Side-chain swaps in an antibody Fv modelled against a DUF2129 protein

The target was a DUF2129 domain-containing protein from Staphylococcaceae.

Target sequence: MLKDRIGIYIYFKHNKFIRQLKRHGHVVYVNTNKQYMLIYIDENELDDTLKRLSNLKYVTEVLVSEYKNIKLSYPKGTV

Starting Fv, with its heavy chain (HC) and light chain (LC) each numbered sequentially: VH: QVQLVQSGAEVKKPGASVKVSCKASGYNITYYAMNWVRQAPRQGLEWMGMIIRNPDETRYAQKFKDRVTMTRDTSTSTVYMELSSLRSEDTAVYYCARIPYFKVRGDKDYWGQGTLVTVSS VL: DIVMTQTPLSLSVTPGQPASISCRSSESLGEEDLDPSLYWYLHKPGQPPQLLIYLASNRASGVPDRFSGSGSGTDFTLKISRVEAEDVGVYYCMQDHRNRFTFGGGTKVEIK

Predicted complex (target, then binder):
Amino acid sequence: MLKDRIGIYIYFKHNKFIRQLKRHGHVVYVNTNKQYMLIYIDENELDDTLKRLSNLKYVTEVLVSEYKNIKLSYPKGTV
Amino acid sequence: QVQLVQSGAEVKKPGASVKVSCKASGYNITYYAMNWVRQAPRQGLEWMGMIIRNPDETRYAQKFKDRVTMTRDTSTSTVYMELSSLRSEDTAVYYCARIPYFKVRGDKDYWGQGTLVTVSS
Amino acid sequence: DIVMTQTPLSLSVTPGQPASISCRSSESLGEEDLDPSLYWYLHKPGQPPQLLIYLASNRASGVPDRFSGSGSGTDFTLKISRVEAEDVGVYYCMQDHRNRFTFGGGTKVEIK
Repeated sequence: MLKDRIGIYIYFKHNKFIRQLKRHGHVVYVNTNKQYMLIYIDENELDDTLKRLSNLKYVTEVLVSEYKNIKLSYPKGTV
Repeated sequence: QVQLVQSGAEVKKPGASVKVSCKASGYNITYYAMNWVRQAPRQGLEWMGMIIRNPDETRYAQKFKDRVTMTRDTSTSTVYMELSSLRSEDTAVYYCARIPYFKVRGDKDYWGQGTLVTVSS
Repeated sequence: DIVMTQTPLSLSVTPGQPASISCRSSESLGEEDLDPSLYWYLHKPGQPPQLLIYLASNRASGVPDRFSGSGSGTDFTLKISRVEAEDVGVYYCMQDHRNRFTFGGGTKVEIK
């Protein structure tokens, strides 16, 4: 049985913040040209994670991608 | 649409307890904190506490921590606030609220309609 | 808990004139990487509180631009550039710096 996960898009002001942002969850994809990343977290961490991200000066927007029973298909070697 | 609907008004005697319900629809109540805020007549707004995450975690204002209990029933999408050892100064309108996060797209504040609790002998 | 002190306790304002409300916290609400966790609410009788300003200076959706918030550290201000009849009510600041919210004592705004 797959564990319930939620995807979160994090939009940020500058690529220099990517390292700091990666610590908030399991990183699936980083788009340095459009300045966002997709992370996955446990559903029970959603509120705390949204609060932390929304208070960061260098985060511009957060988008919650609702999901159930996600299977990760991200290519090997992506940072 | 997110909607918070609270239970009806109650009249209690000093020393009793009251349990106010807040039925949430339009979202999963395990994802977001639910806050309880009250206002007594001629008094300001007062945060009582919150319930968050699964399994449940509660955080109570120091003033209420010995008398308040917050619980929820995920099968009915309902959050409860119980206040014990009631006093006349506990007469107030009690609100449940989901307070938004600024940068989350589409998020906004959601408040229940309020529940008047009157404590009198 | 962080204590929030509002001044004045009440304001009586001629319609069309400005109003200014001050909120001071017992601890700093901001950190280097973080916006101040400071909110302004308007509470009208018979209605739930209405969010006006979040993170010190940002207007909530649907809030008229005559409302503005400012401040940092321990000192915050809500300004209404031109008070209208619909602005009557009690204004509260609120903080959630450490996930333990506290409200200011409130400022009642009335029309002369």

All structures and binding effects described here were predicted by computation, and none was measured.

Round 1. HC Y31->K + HC N54->H was applied to the starting design, the initial baseline. HC Y31 lay against target I6, E43 and L46 and hydrogen-bonded to E43 and the D47 backbone, while HC N54 had a backbone hydrogen bond with target N44. Predicted binding was essentially unchanged, and the baseline was kept. The lysine formed a salt bridge with target E43 and still met L46, perhaps offsetting the lost I6 contact, while the histidine only grazed N44.

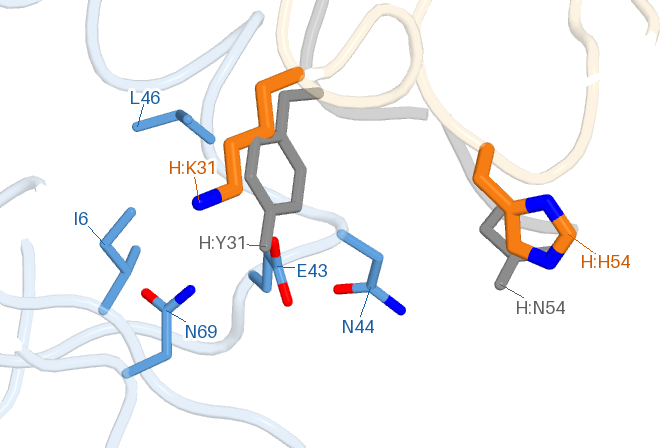
HC Y31->K + HC N54->H near target I6, E43, N44 and L46, with old side chains in gray, new ones in orange and target residues in blue. Here and below, any dashes link polar atoms that lie close in one sampled model; a bond that most other predictions lack is treated as absent in the text.

Round 2. HC N54->Y + HC K103->V changed the partner of target N44 and a lysine that rested on target S54 and V59 and hydrogen-bonded to the backbones of L56, V59 and V62. Predicted affinity decreased, and the pair was dropped. No reliable binding geometry emerged, though a short, nonpolar valine presumably could not reproduce the bonds of the lysine side chain.

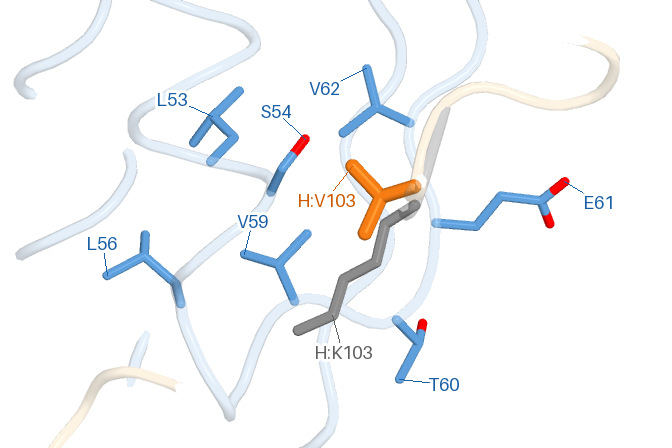
HC K103->V beside target S54, L56, V59 and V62.

Round 3. In HC N54->Q + LC D96->Y, the asparagine had bonded to target N44, and the aspartate had held target K51 by a salt bridge and a backbone hydrogen bond. The pair was predicted to be tolerated but did not displace the baseline. The glutamine scarcely reached target N44, whereas the tyrosine lay along target K51 and hydrogen-bonded to it, possibly standing in for the charge pair.

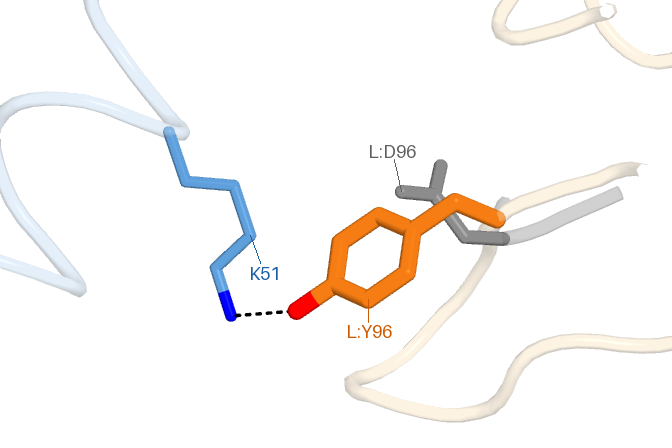
LC D96->Y beside target K51.

Round 4. HC Y101->E + HC R105->T altered the third HC binding loop. HC Y101 hydrogen-bonded to target D47 and touched L50 and K51, while HC R105 formed a salt bridge with target E61, lay against L63 and paired backbones with V62. Computed binding went down, and the baseline stood. The complex could not be placed with confidence, but the swaps put negative charge near target D47 and removed positive charge near E61, both plausibly unfavorable.

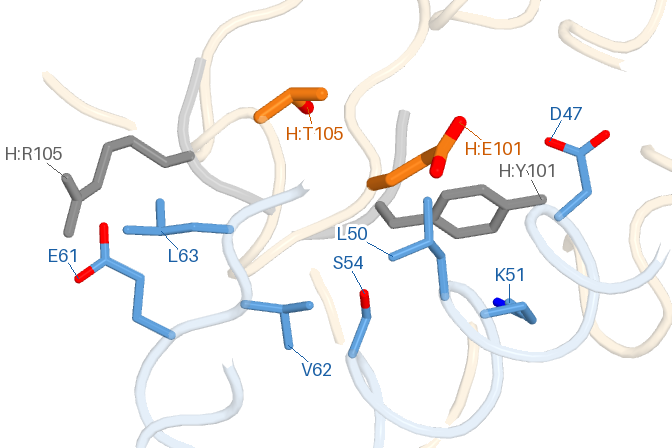
HC Y101->E + HC R105->T among target D47, L50, K51, E61 and L63.

Round 5. HC Y31->H + HC K103->Q replaced the ring on target I6, E43 and L46 and the lysine bonded to the backbones of target L56, V59 and V62. Predicted binding was weaker, and neither swap was kept. The new contacts were uncertain. One possibility is that neutral glutamine suited the target's backbone carbonyls less well than a charged amine.

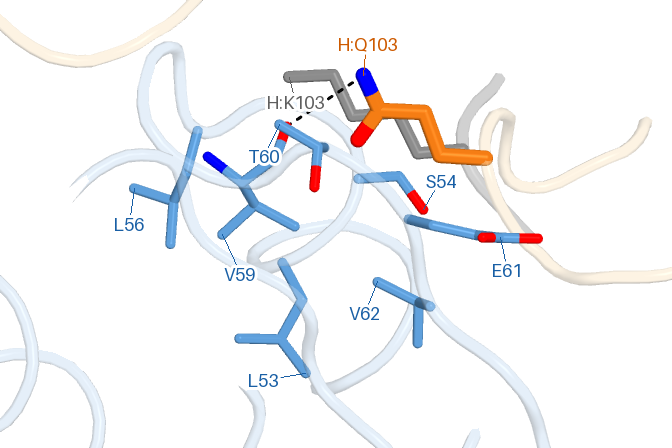
HC K103->Q beside target S54, L56, V59 and V62.

Round 6. HC V104->P + LC E32->D involved a valine nestled against target L50 and V62 and a glutamate with a backbone hydrogen bond to target K57. The pair was predicted to be severely damaging and was discarded. No dependable structure resulted. Proline may have distorted the HC stretch that paired with the target V62 backbone, although the LC swap could also have contributed.

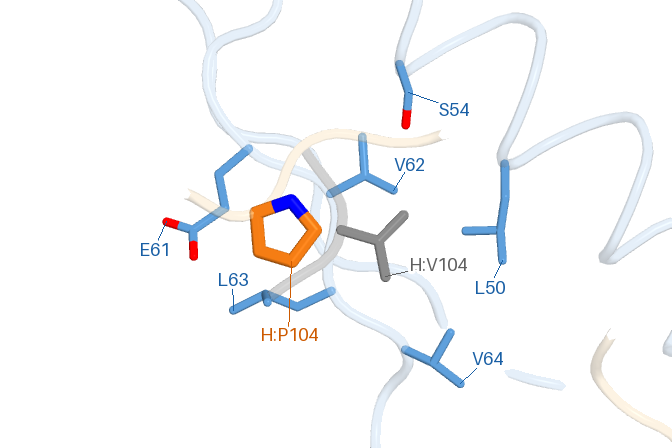
HC V104->P near target L50, V62 and V64.

Round 7. HC Y31->H + HC A33->H exchanged the tyrosine on target I6, E43 and L46 and an alanine with a backbone hydrogen bond to target D47. Computed binding stayed about level, so the baseline remained. HC H31 kept contact with target E43 and L46, and HC H33 touched and hydrogen-bonded to target D47. This tolerance of HC H31 suggested, without proving, that HC K103->Q caused the loss in round 5.

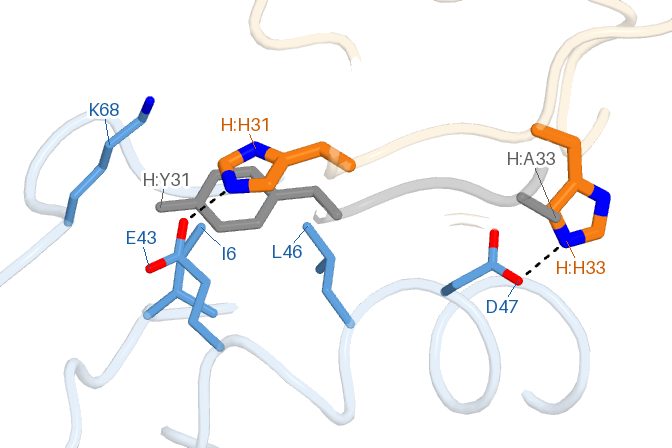
HC Y31->H + HC A33->H near target I6, E43, L46 and D47.

Round 8. Before HC Y101->R + LC L34->Y, the HC tyrosine contacted target D47, L50 and K51, and the leucine met target N55 and L56. Predicted affinity increased, and this design became the baseline. The arginine formed a salt bridge with target D47 and still lay against L50 and K51, despite the latter's like charge. LC Y34 additionally reached target R52. Either the charge pairing or the broader aromatic surface could explain the gain.

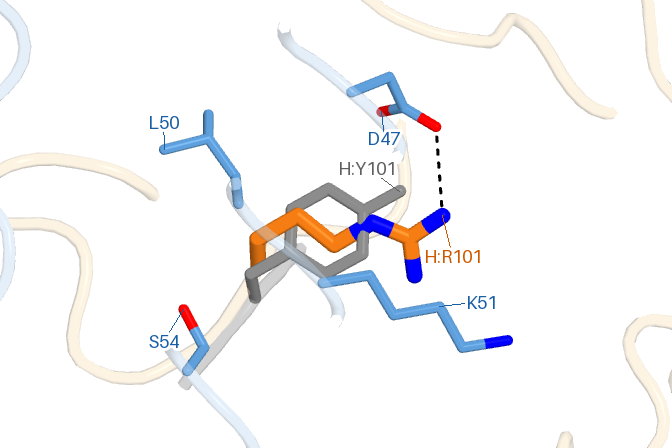
HC Y101->R among target D47, L50, K51 and S54.

Round 9. HC R105->H + LC D33->F changed the arginine on target E61, V62 and L63 and an aspartate that paired backbones with target K57 and touched Y58. The modelled interface deteriorated, and the pair was set aside. The phenylalanine preserved the aspartate's contacts. The histidine, the likelier cause, reduced the salt bridge with target E61 to a hydrogen bond and lost the V62 backbone bond.

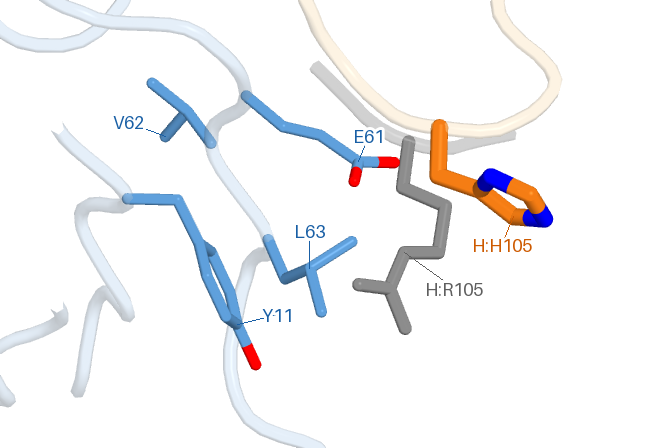
HC R105->H near target Y11, E61, V62 and L63.

Round 10. LC S37->I + LC N99->W replaced small polar residues that hydrogen-bonded to target N55 and K51, respectively. Computed binding went down sharply, leaving the baseline in place. The model gave no trustworthy arrangement, but bulky hydrophobic groups may have both removed these bonds and crowded the target helix.

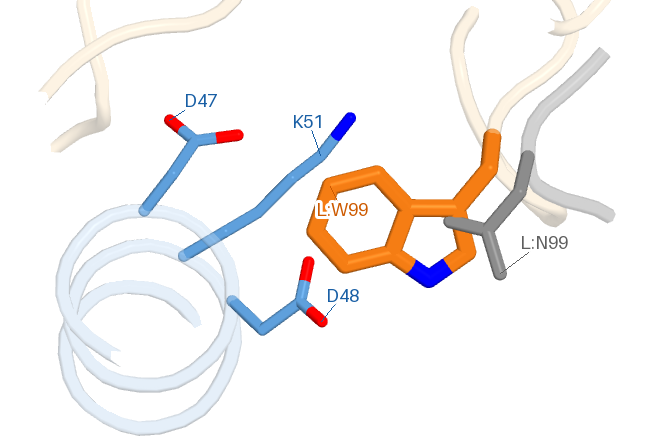
LC N99->W near target D47, D48 and K51.

Round 11. HC Y31->G + HC R105->Y returned to the tyrosine on target I6, E43 and L46 and the arginine paired with target E61. Predicted binding was weaker, and the swaps were not retained. Glycine made no lasting contact, and HC Y105 held target V62 and L63 but not E61. Either loss could have mattered.

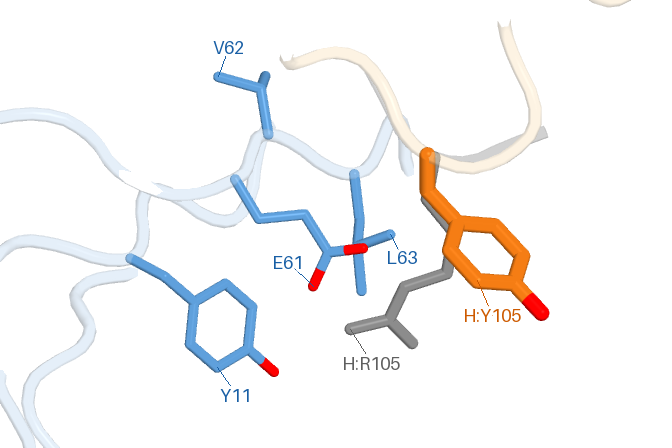
HC R105->Y near target Y11, E61, V62 and L63.

Round 12. In HC F102->P + LC D35->F, the original phenylalanine only brushed target S54, and the aspartate paired backbones with target N55. The modelled interface improved, and both swaps entered the baseline. LC F35 kept the backbone bond and added contact with target L56 and K57, while the proline remained marginal. Elsewhere, HC Y31 gained a hydrogen bond to target K68 and HC I52 met target D47. Added packing, removal of a charge or a stiffer HC loop might each have helped.

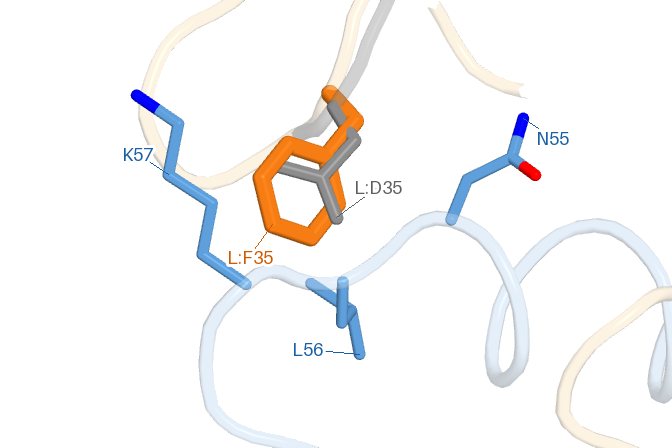
LC D35->F beside target N55, L56 and K57.

Round 13. HC N54->L + LC F35->N replaced the partner of target N44 and the new ring on target L56 and K57. Predicted affinity hardly moved, and the baseline was retained. The leucine made little contact with target N44, and LC N35 kept only the backbone bond to target N55. The ring's packing therefore seemed unlikely to be the whole explanation for round 12.

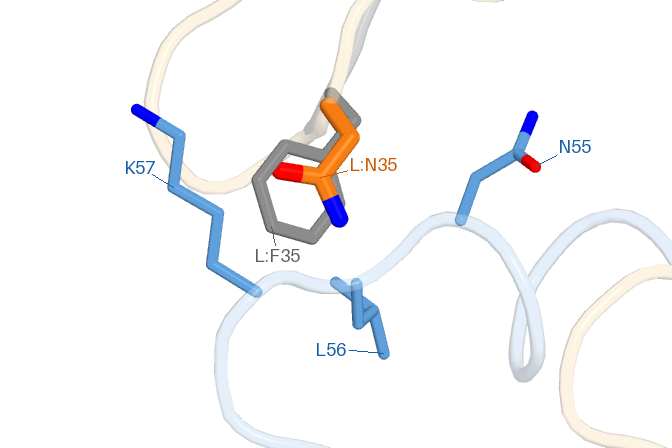
LC F35->N beside target N55, L56 and K57.

Round 14. HC R53->Y + HC V104->W substituted aromatics for an arginine salt-bridged to target D48 and the valine on target L50 and V62. The combination was predicted to be damaging and was not adopted. The tyrosine touched target N44 and bonded to the D48 backbone, while the tryptophan met target L50 and V64 but not V62. The lost charge pair, the extra bulk or both were probably responsible.

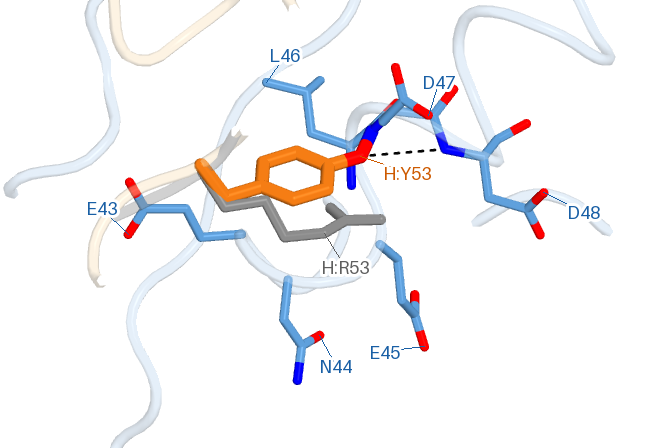
HC R53->Y near target N44, E45, D47 and D48, with the old binder superimposed on the new pose.

Round 15. HC R105->I + LC D96->S changed the salt-bridge partners of target E61 and K51, respectively. Predicted affinity decreased, and the baseline held. Isoleucine kept the packing and the backbone bond to target V62, but serine had no stable contact. The disappearance of both salt bridges was the simplest explanation.

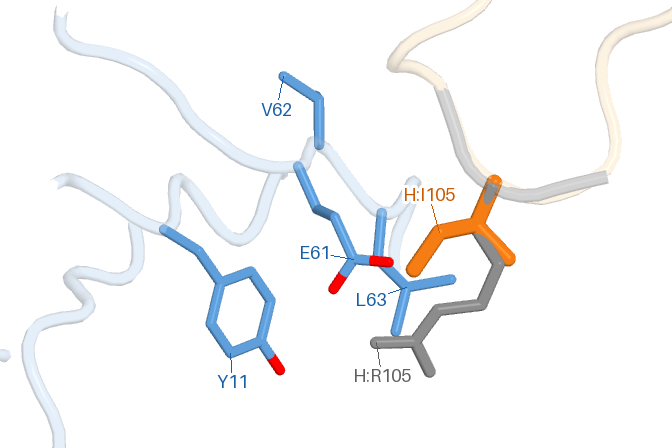
HC R105->I near target Y11, E61, V62 and L63.

Round 16. HC Y32->R + LC H97->L replaced a tyrosine resting on target L50 and a histidine at the fringe of target K51. The pair was predicted to be advantageous and became the baseline. The arginine kept contact with target L50 and added a salt bridge to D47, whereas the leucine stayed peripheral. Further positive charge at target D47 was a plausible reason, although the swaps were not tested separately.

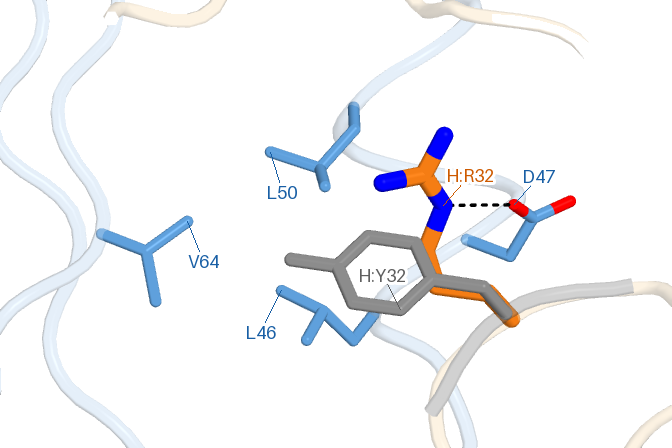
HC Y32->R near target L46, D47, L50 and V64.

Round 17. LC L55->Q + LC R98->Y involved a leucine against target N55 and an arginine that hardly reached target K51. Computed binding went down, and the pair was rejected. The glutamine hydrogen-bonded to target N55 and the S54 backbone, and the tyrosine remained marginal. However, HC R32, I52 and N54 lost contacts with target L50, D47 and N44, respectively, suggesting a shift in fit that outweighed the new bonds.

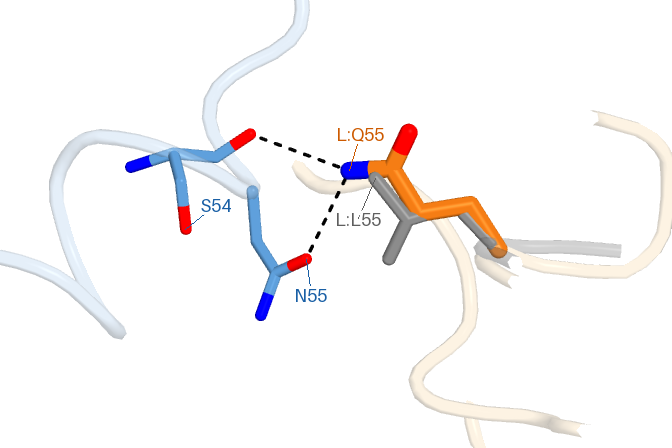
LC L55->Q beside target S54 and N55.

The best design was that of round 16, carrying HC Y32->R + HC Y101->R + HC F102->P + LC L34->Y + LC D35->F + LC H97->L. Its predicted binding was far stronger than that of the starting Fv, and its interface was modelled with confidence.

Final sequence: VH: QVQLVQSGAEVKKPGASVKVSCKASGYNITYRAMNWVRQAPRQGLEWMGMIIRNPDETRYAQKFKDRVTMTRDTSTSTVYMELSSLRSEDTAVYYCARIPRPKVRGDKDYWGQGTLVTVSS VL: DIVMTQTPLSLSVTPGQPASISCRSSESLGEEDYFPSLYWYLHKPGQPPQLLIYLASNRASGVPDRFSGSGSGTDFTLKISRVEAEDVGVYYCMQDLRNRFTFGGGTKVEIK

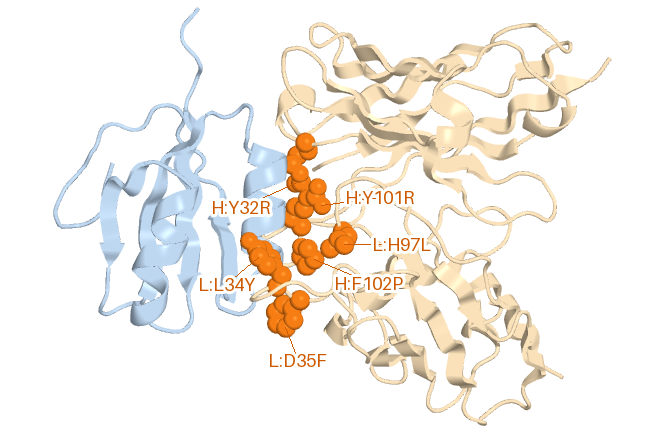
The whole final complex, with the target in pale blue, the binder in pale orange and side chains that differ from the start as orange spheres.

Overall, the predictions favored long, positively charged side chains facing the target's acidic residues: HC R32 and R101 at target D47, HC R53 at target E45 and D48, and HC R105 at target E61. They also favored keeping HC K103 against the target backbone and the compact, hydrophobic HC V104 on target L50 and V62. On the LC, the preferred design kept polar S37 for target N55 and polar D96 and N99 for target K51. Aromatic LC Y34 and F35 lay around target L56, although the latter ring appeared dispensable.

HC N54 accepted several replacements, and HC Y31 accepted lysine or histidine when contact with target E43 and L46 survived. Because swaps always came in pairs, individual assignments remained inferences. With that caution, the predictions argued against removing the charge of HC R53, K103 or R105, placing an acid at HC position 101, putting proline or tryptophan at HC position 104, and introducing bulky hydrophobic residues at LC positions 37 and 99.